The target is a DUF1987 domain-containing protein from the Bacteroidota/Chlorobiota group. The binder, a 113-residue nanobody, is modelled against a mostly helical site where hydrophobic side chains lie among positively charged ones.

Target sequence: MSEDLKIDGTEDSPTIELNAERGEIVISGRSLPEDAFSFYAPVMNWISSYISSPKSESVFIFKLEYFNTASAKQIFKIVGMANDLSKTHKVSVKWYYDEGDRDMLSSGERFSKLTNLPFEYIQN

Starting nanobody: QVQLQESGGGLVQAGGSLRLSCAASGNTDDTDFIGWYRQAPGKEREFVAAISGSGGTNYADSVKGRFTISRDNAKNTVYLQMNSLKPEDTAVYYCASLITDYWGQGTQVTVSS

Computed backbone of the complex, before any changes:
């Protein structure tokens, strides 16, 4: 049984809210950590543990205002884990973007092409 | 930054096979998510197949069962095995790093009827 994980965001790092009981993985804010691998490592560990005994339905929620290239690699690893889980359980992605932010919308569309996940694109 | 180079294109008769290669050099940390796209003359570039660093794959409906994407991480190379080729598969094929939006220069595949 996975414990919940919450990391409070900063101006340059996102808020992380991981809830095992609800099957809810939320990443929000801005992602510019100096060491993206180290910042996301506890998130990766949590998700790996959650996937070993997951809820029947899981939702991955990305409410990102911005992310740099190093963060993009970590975010897509998370999307990959969601995609693997979706082979045996119901998984969906909610991808938020601001009105007029074609780069953020386009990023979600590119990431969805690497998966069989249902992406819902939600305009803020 | 990563550099991507496609090879293996050519002319083949319908029903034949080709294997495309996408060799990565430079900053190969950016090769965790590689996709193949194609563009026929006068048409928009369209998705073909993708592979993740963990080996997960996805395919466009038009190529499922005929094309196989794979990777050899020791060689930093992604492959597209194309079987049962049809004239409508004729296109320039591009590989791309989908995280960083870097693209190769493309390789021509021509399938004659």
């Amino acid at each position: 049984m996975s414990e919940d994980l919450k990391i409070d965001g900063t101006e340059d790092s996102p808020t992380i809210e991981l809830n095992a009981e609800r099957g809810e993985i939320v990443i929000s804010g801005r992602s510019l950590p100096e060491d993206a691998f180290s910042f996301y490592a506890p998130v990766m560990n949590w998700i790996s543990s959650y996937i070993s005994s997951p809820k029947s339905e899981s939702v991955f929620i990305f409410k990102l205002e911005y992310f740099n290239t190093a963060s993009a690699k970590q975010i897509f690893k998370i999307v990959g884990m969601a995609n693997d889980l979706s082979k045996t359980h119901k998984v969906s992605v909610k991808w938020y973007y601001d009105e007029g932010d074609r780069d953020m919308l386009s990023s979600g569309e590119r990431f969805s092409k690497l998966t069989n996940l249902p992406f819902e694109y939600i305009q803020n | 930054q990563v550099q991507l180079q496609e090879s293996g294109g050519g002319l083949v008769q319908a029903g034949g096979s080709l294997r495309l290669s996408c060799a990565a050099s430079g900053n190969t940390d950016d090769t965790d998510f590689i996709g193949w796209y194609r563009q026929a003359p006068g048409k928009e570039r369209e998705f073909v197949a993708a592979i993740s660093g963990s080996g997960g794959t996805n395919y466009a409906d038009s190529v499922k069962g005929r094309f196989t994407i794979s990777r050899d991480n020791a060689k930093n190379t992604v492959y597209l095995q194309m079987n049962s080729l049809k004239p409508e598969d004729t296109a320039v094929y591009y590989c791309a790093s989908l995280i960083t939006d870097y693209w190769g220069q493309g390789t021509q595949v021509t399938v004659s009827s």

The site comprises target T69, A72, K73, F76, K77, R110, F111 and K113 in helices, and L114, T115 and N116 in a loop. Numbering is sequential along each chain rather than by an antibody scheme, and residues belong to the binder unless marked as the target's. All structures and binding effects, however plausible, are computed rather than measured.

## Variant 1: L98V, D101R

In CDR3, L98 rests on target L114 and makes a backbone hydrogen bond to target R110, which D101 only grazes. With L98V and D101R, the predicted interaction is undermined, and the starting design remains the current lead. No reliable pose emerges. Valine may reach too short, or arginine may repel target R110.

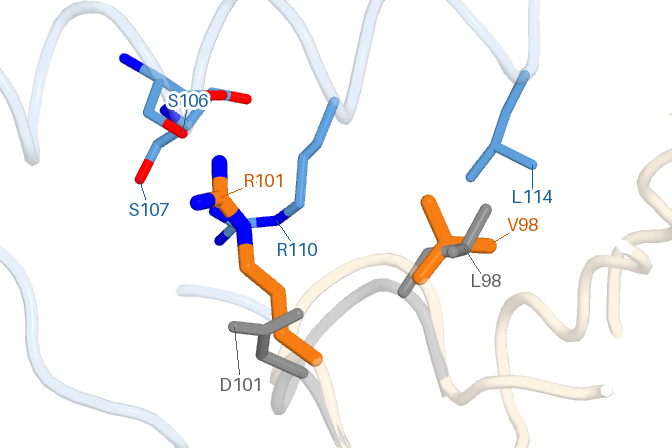
L98V and D101R overlaid on the earlier pose near target S106, S107, R110 and L114, with old side chains gray, new ones orange and target residues blue. Throughout, dashed lines are the polar contacts of just the one model drawn; the text counts only contacts that most of the models share.

## Variant 2: N58D

N58 in CDR2 hydrogen-bonds to the backbone of target K113 and T115 and lies against target L114. For the N58D variant, predicted affinity declines. Its placement is uncertain, but aspartate lacks the amide hydrogens that probably bond to the target's backbone carbonyls.

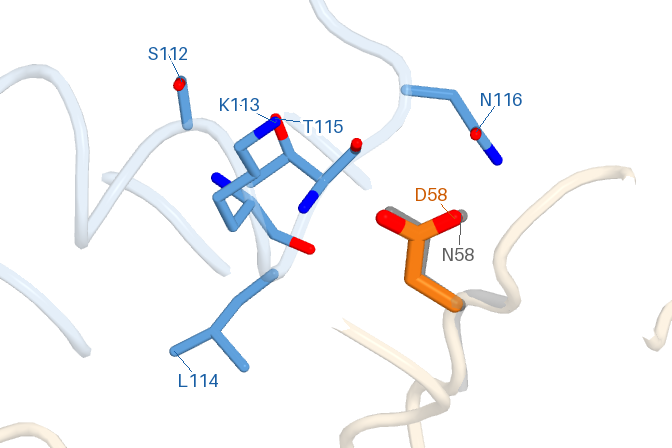
N58D overlaid on the earlier pose beside target K113, L114 and T115.

## Variant 3: T57A, T100V

T57 in CDR2 has no lasting contact, while T100 in CDR3 brushes target T69. The binder with T57A and T100V is expected to bind more avidly than the current lead, and replaces it. A57 still has no steady partner, whereas V100 settles against target T69. Swapping a hydroxyl for a methyl may improve packing, though neither change is tested alone.

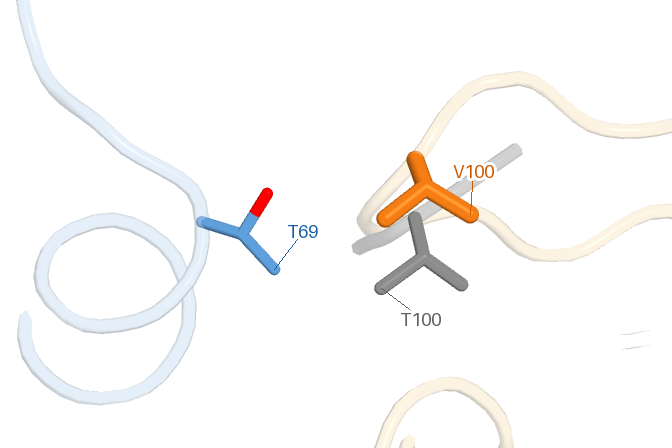
T100V beside target T69.

## Variant 4: D30E, F33Y, L98V

In CDR1, D30 grazes target T69, and F33 joins L98 of CDR3 against target F76 and L114. Together, D30E, F33Y and L98V seem to hurt predicted binding severely. No dependable pose results; an added hydroxyl or a shortened side chain may disturb this hydrophobic cluster.

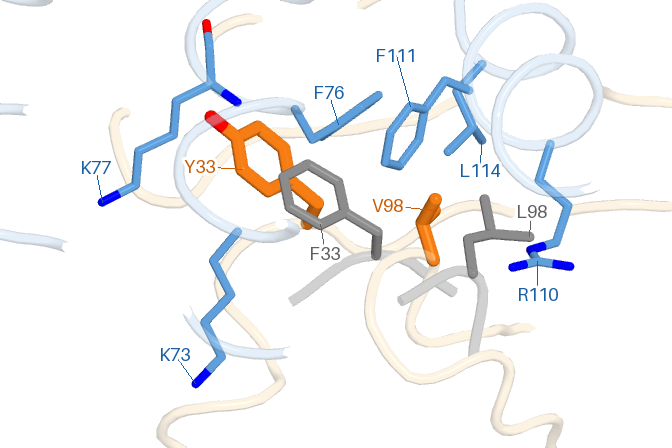
L98V and F33Y near target F76, R110 and L114.

## Variant 5: D32I

In the current lead, D32 of CDR1 forms a salt bridge with target K73. The D32I variant loses much of its predicted affinity and cannot be placed reliably. A carboxylate probably suits this lysine-bearing surface better than a hydrocarbon does.

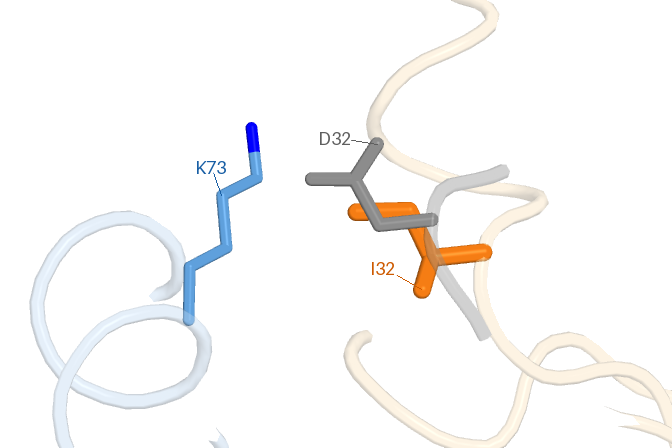
D32I beside target K73.

## Variant 6: I99E

I99 in CDR3 lies against target K73 and F76. Due to I99E, the modelled interaction is undermined. The pose is unresolved, but with these neighbouring residues, glutamate may not make up for the isoleucine's packing.

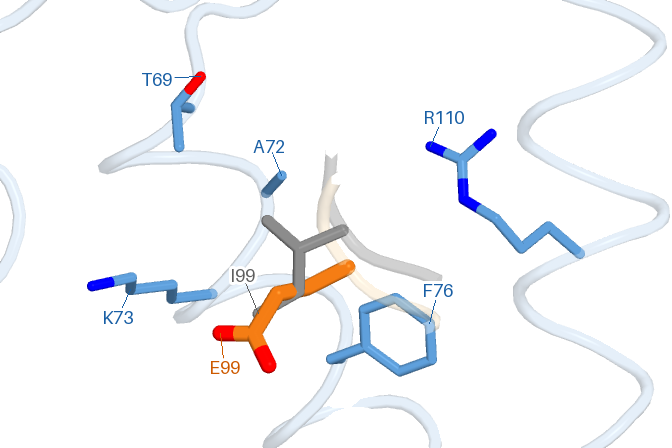
I99E near target A72, K73 and F76.

## Variant 7: D32F, F33L, N58H

D32 pairs with target K73, F33 covers target F76 and L114, and N58 bonds to the target's backbone. For the variant with D32F, F33L and N58H, predicted affinity declines sharply. No trustworthy pose remains, and with three contacts altered at once, the cause cannot be isolated.

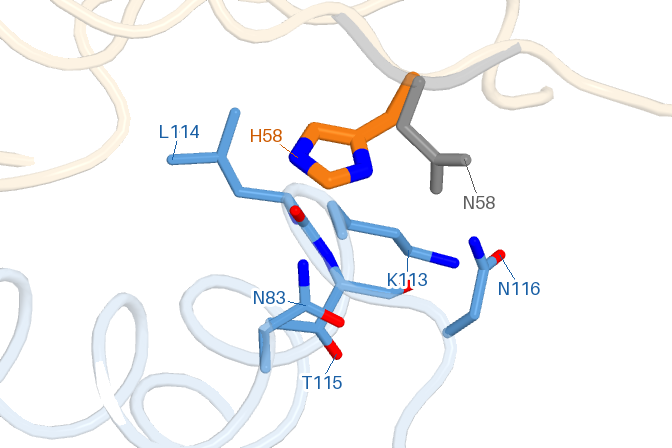
N58H superimposed on the earlier pose near target K113, L114 and T115.

## Variant 8: N58Q, L98V

N58 and L98 both touch target L114, and each contributes hydrogen bonding. The binder with N58Q and L98V is expected to bind far less avidly than the current lead. Its position is uncertain. Both changes preserve chemical class, which suggests that length or shape matters at one or both positions.

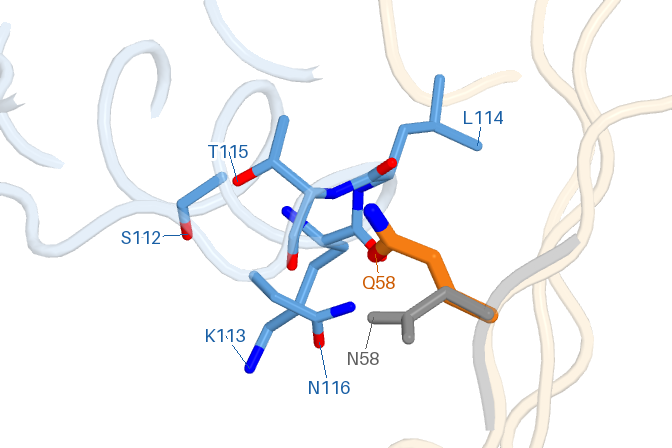
N58Q superimposed on the earlier pose near target K113, L114 and T115.

## Variant 9: F33L, S52A

F33 sits against target F76 and L114, and S52 in CDR2 skims the latter. F33L with S52A seems to hurt modelled binding greatly, leaving no credible pose. Leucine may fit poorly in place of the flat ring, or the serine hydroxyl may matter.

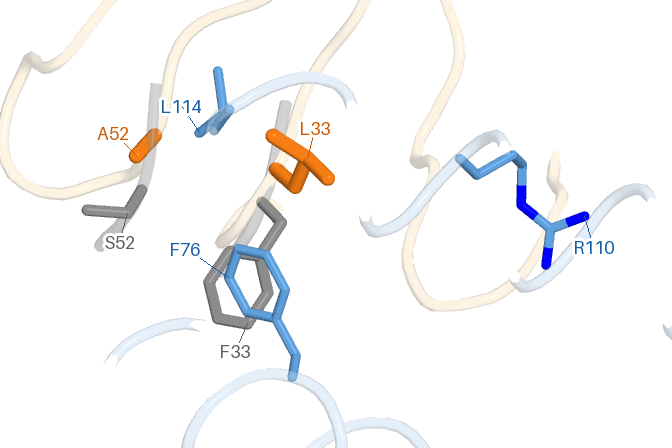
F33L and S52A near target F76, R110 and L114.

## Variant 10: D30T

D30 makes only marginal contact with target T69. The D30T variant gains predicted affinity and becomes the current lead. T30 touches the same residue just as lightly, and D101 loses its packing against target R110, so the contacts do not explain the gain.

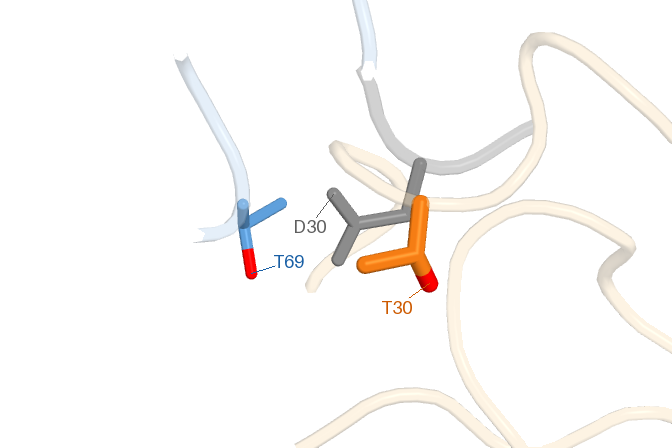
D30T beside target T69.

## Variant 11: D29W, T30H, A50F

In CDR1, D29 makes a backbone hydrogen bond to target K73 and T30 grazes target T69; A50 in CDR2 meets target L114. Due to D29W, T30H and A50F, the predicted interaction is badly undermined. No pose is well supported. All three side chains grow, so crowding is a plausible cause.

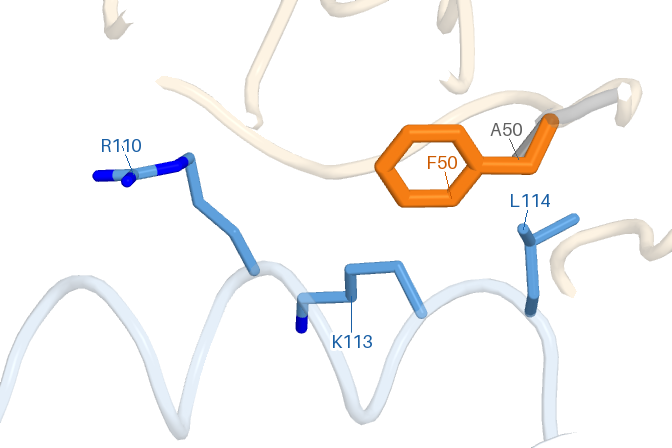
A50F overlaid on the earlier pose near target R110, K113 and L114.

## Variant 12: F33L, N58H

F33 contacts target F76 and L114, while N58 holds the backbone of target K113 and T115. For the variant with F33L and N58H, computed affinity declines steeply, with no reliable placement. The pair is thus unfavorable even with D32 intact, perhaps because histidine cannot reproduce the amide's geometry or leucine fits poorly.

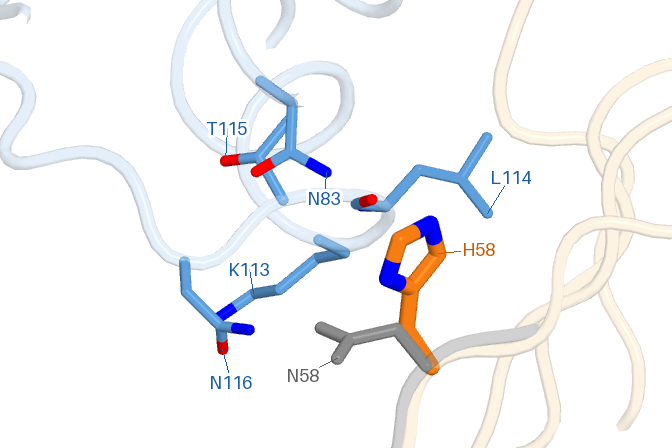
N58H placed on the earlier pose near target K113, L114 and T115.

## Variant 13: F33G, I99E, V100T

F33 rests on target F76 and L114. I99 contacts target K73 and F76, with a backbone hydrogen bond to target R110, and V100 now only brushes target T69 and R110. The binder with F33G, I99E and V100T is expected to bind more avidly than the current lead, and all three changes are carried forward.

G33 hardly reaches the target, E99 lies against target F76, and T100 takes over the backbone bond to target R110. D101 gains a salt bridge with that arginine and L98 reaches target K113, while D32 loses its salt bridge. Since I99E alone was unfavorable, context appears to matter: removing the F33 ring may let CDR3 settle differently.

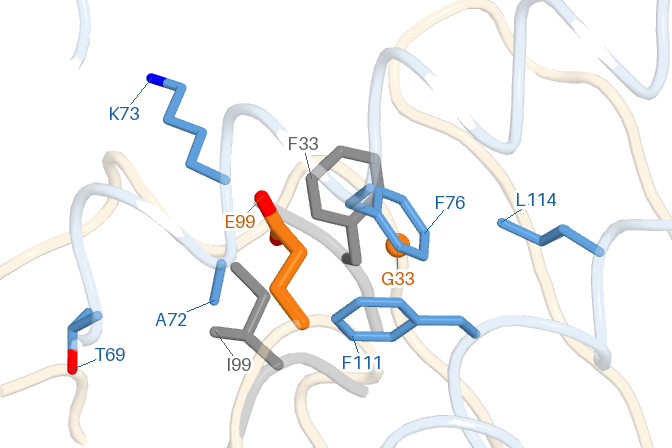
I99E and F33G near target K73, F76 and L114.

## Variant 14: D29Y, D32S, G56E

D29 lightly touches target K73, D32 skims target F76, K77 and L114, and G56 in CDR2 grazes target L114. The variant with D29Y, D32S and G56E loses predicted affinity. Y29 and S32 make no lasting contacts, and E56 forms a salt bridge with target K87 but approaches the like-charged target D84. T100 gains packing with target T69, while L98 loses it with target K113. The repulsion, or the removal of two CDR1 carboxylates, may outweigh the new contacts.

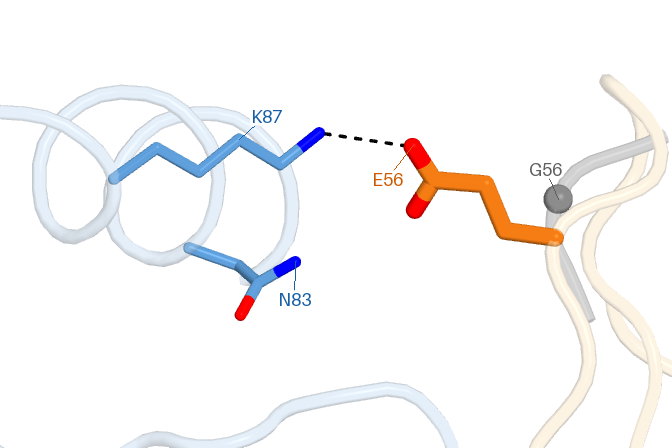
G56E near target N83 and K87.

## Variant 15: D101G

D101 forms a salt bridge with target R110. D101G seems to help predicted binding, and this variant becomes the current lead. G101 only grazes the arginine, D29 now rests against target K73, and L98 loses its packing with target K113. The salt bridge is apparently dispensable, and glycine may let CDR3 relax.

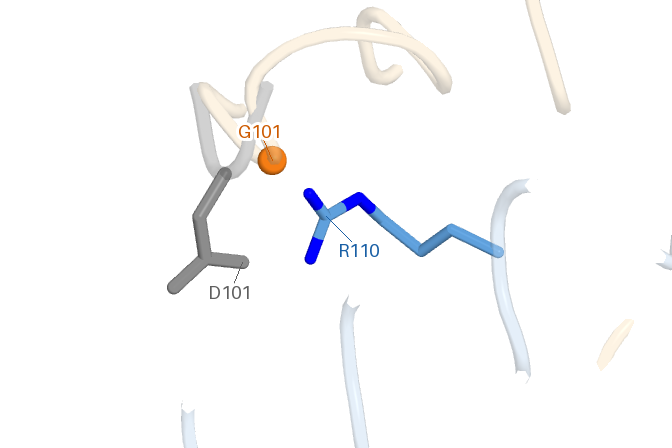
D101G beside target R110.

## Variant 16: D32I, I34M, G56S

D32 now lies against target F76, I34 in CDR1 has no steady contact, and G56 brushes target L114. Due to D32I, I34M and G56S, the modelled interaction is strongly undermined. I32 meets target K73 and F76, while M34 and S56 add no contacts. A50 reaches target K113, and E99 gains a backbone hydrogen bond to target R110. These additions do not explain the loss, which may reflect the missing charge at position 32.

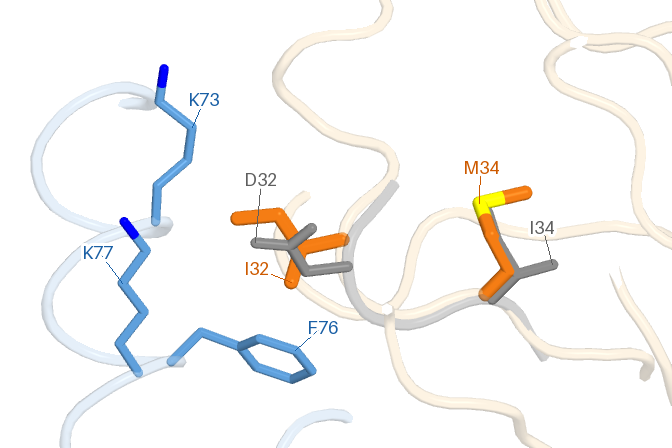
D32I and I34M near target K73, F76 and K77.

## Variant 17: G33F, I34M, E99V

G33 skims target F76 and L114, I34 has no lasting partner, and E99 rests on target F76. For the variant with G33F, I34M and E99V, predicted affinity declines sharply. F33 regains its packing, and V99 contacts target F76 with a backbone bond to target R110, but D29 loses its packing with target K73. Restored bulk or lost charge may be responsible, or methionine may disturb the nanobody's own core.

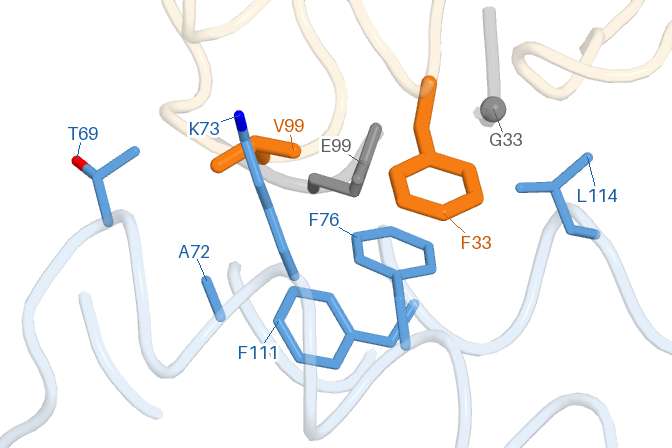
E99V and G33F near target K73, F76 and L114.

## Variant 18: D32I, I34M

D32 contacts target F76, and I34 makes no steady contact. The binder with D32I and I34M is expected to bind far less avidly than the current lead. I32 keeps the contact with target F76 and M34 still has none, while D29 gains a salt bridge with target K73 and A50 reaches target K113. The loss therefore does not require G56S. Removing the carboxylate is a likely cause, given variant 5, although I34M may contribute.

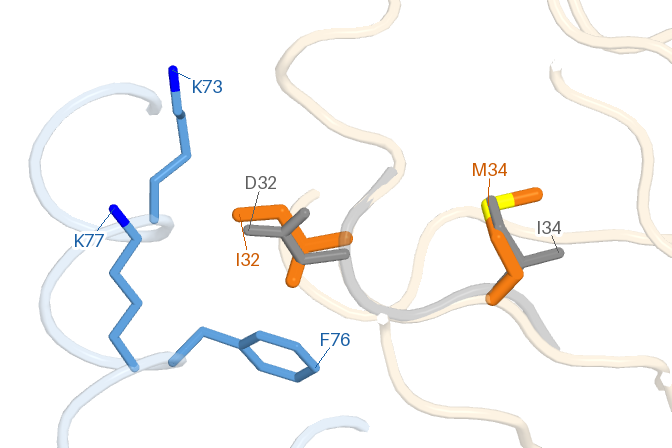
D32I and I34M beside target K73, F76 and K77.

## Final design and target preferences

The best design overall is variant 15, which carries D30T, F33G, T57A, I99E and D101G, with position 100 back to threonine. Its predicted binding is far better than that of the start, and its interface is modelled with confidence.

Final nanobody: QVQLQESGGGLVQAGGSLRLSCAASGNTDTTDGIGWYRQAPGKEREFVAAISGSGGANYADSVKGRFTISRDNAKNTVYLQMNSLKPEDTAVYYCASLETGYWGQGTQVTVSS

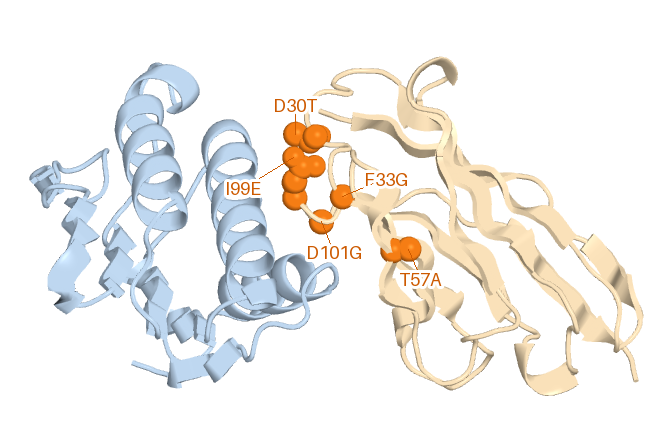
The whole final complex, with the target pale blue, the binder pale orange and side chains that differ from the start as orange spheres.

The predictions favor a binder that surrounds target F76 and L114. L98 spans both and makes a backbone hydrogen bond to target R110. D32 and E99 lie against target F76, the small A50 and S52 meet target L114, and N58 bonds to the neighbouring target backbone. D29 and the framework residue F47 rest on target K73 and K113, respectively.

Single changes support a neutral amide at 58, aspartate at 32, threonine at 30 and glycine at 101. Glutamate at 99 is favored only alongside glycine at 33 and threonine at 100. The predictions argue against hydrophobic residues at 32 and, on evidence from combined changes only, against valine at 98, leucine or tyrosine at 33, methionine at 34 and bulky rings at 29 or 50. On this surface, they appear to reward well-fitting loops with suitably placed acidic side chains more than added bulk or additional salt bridges.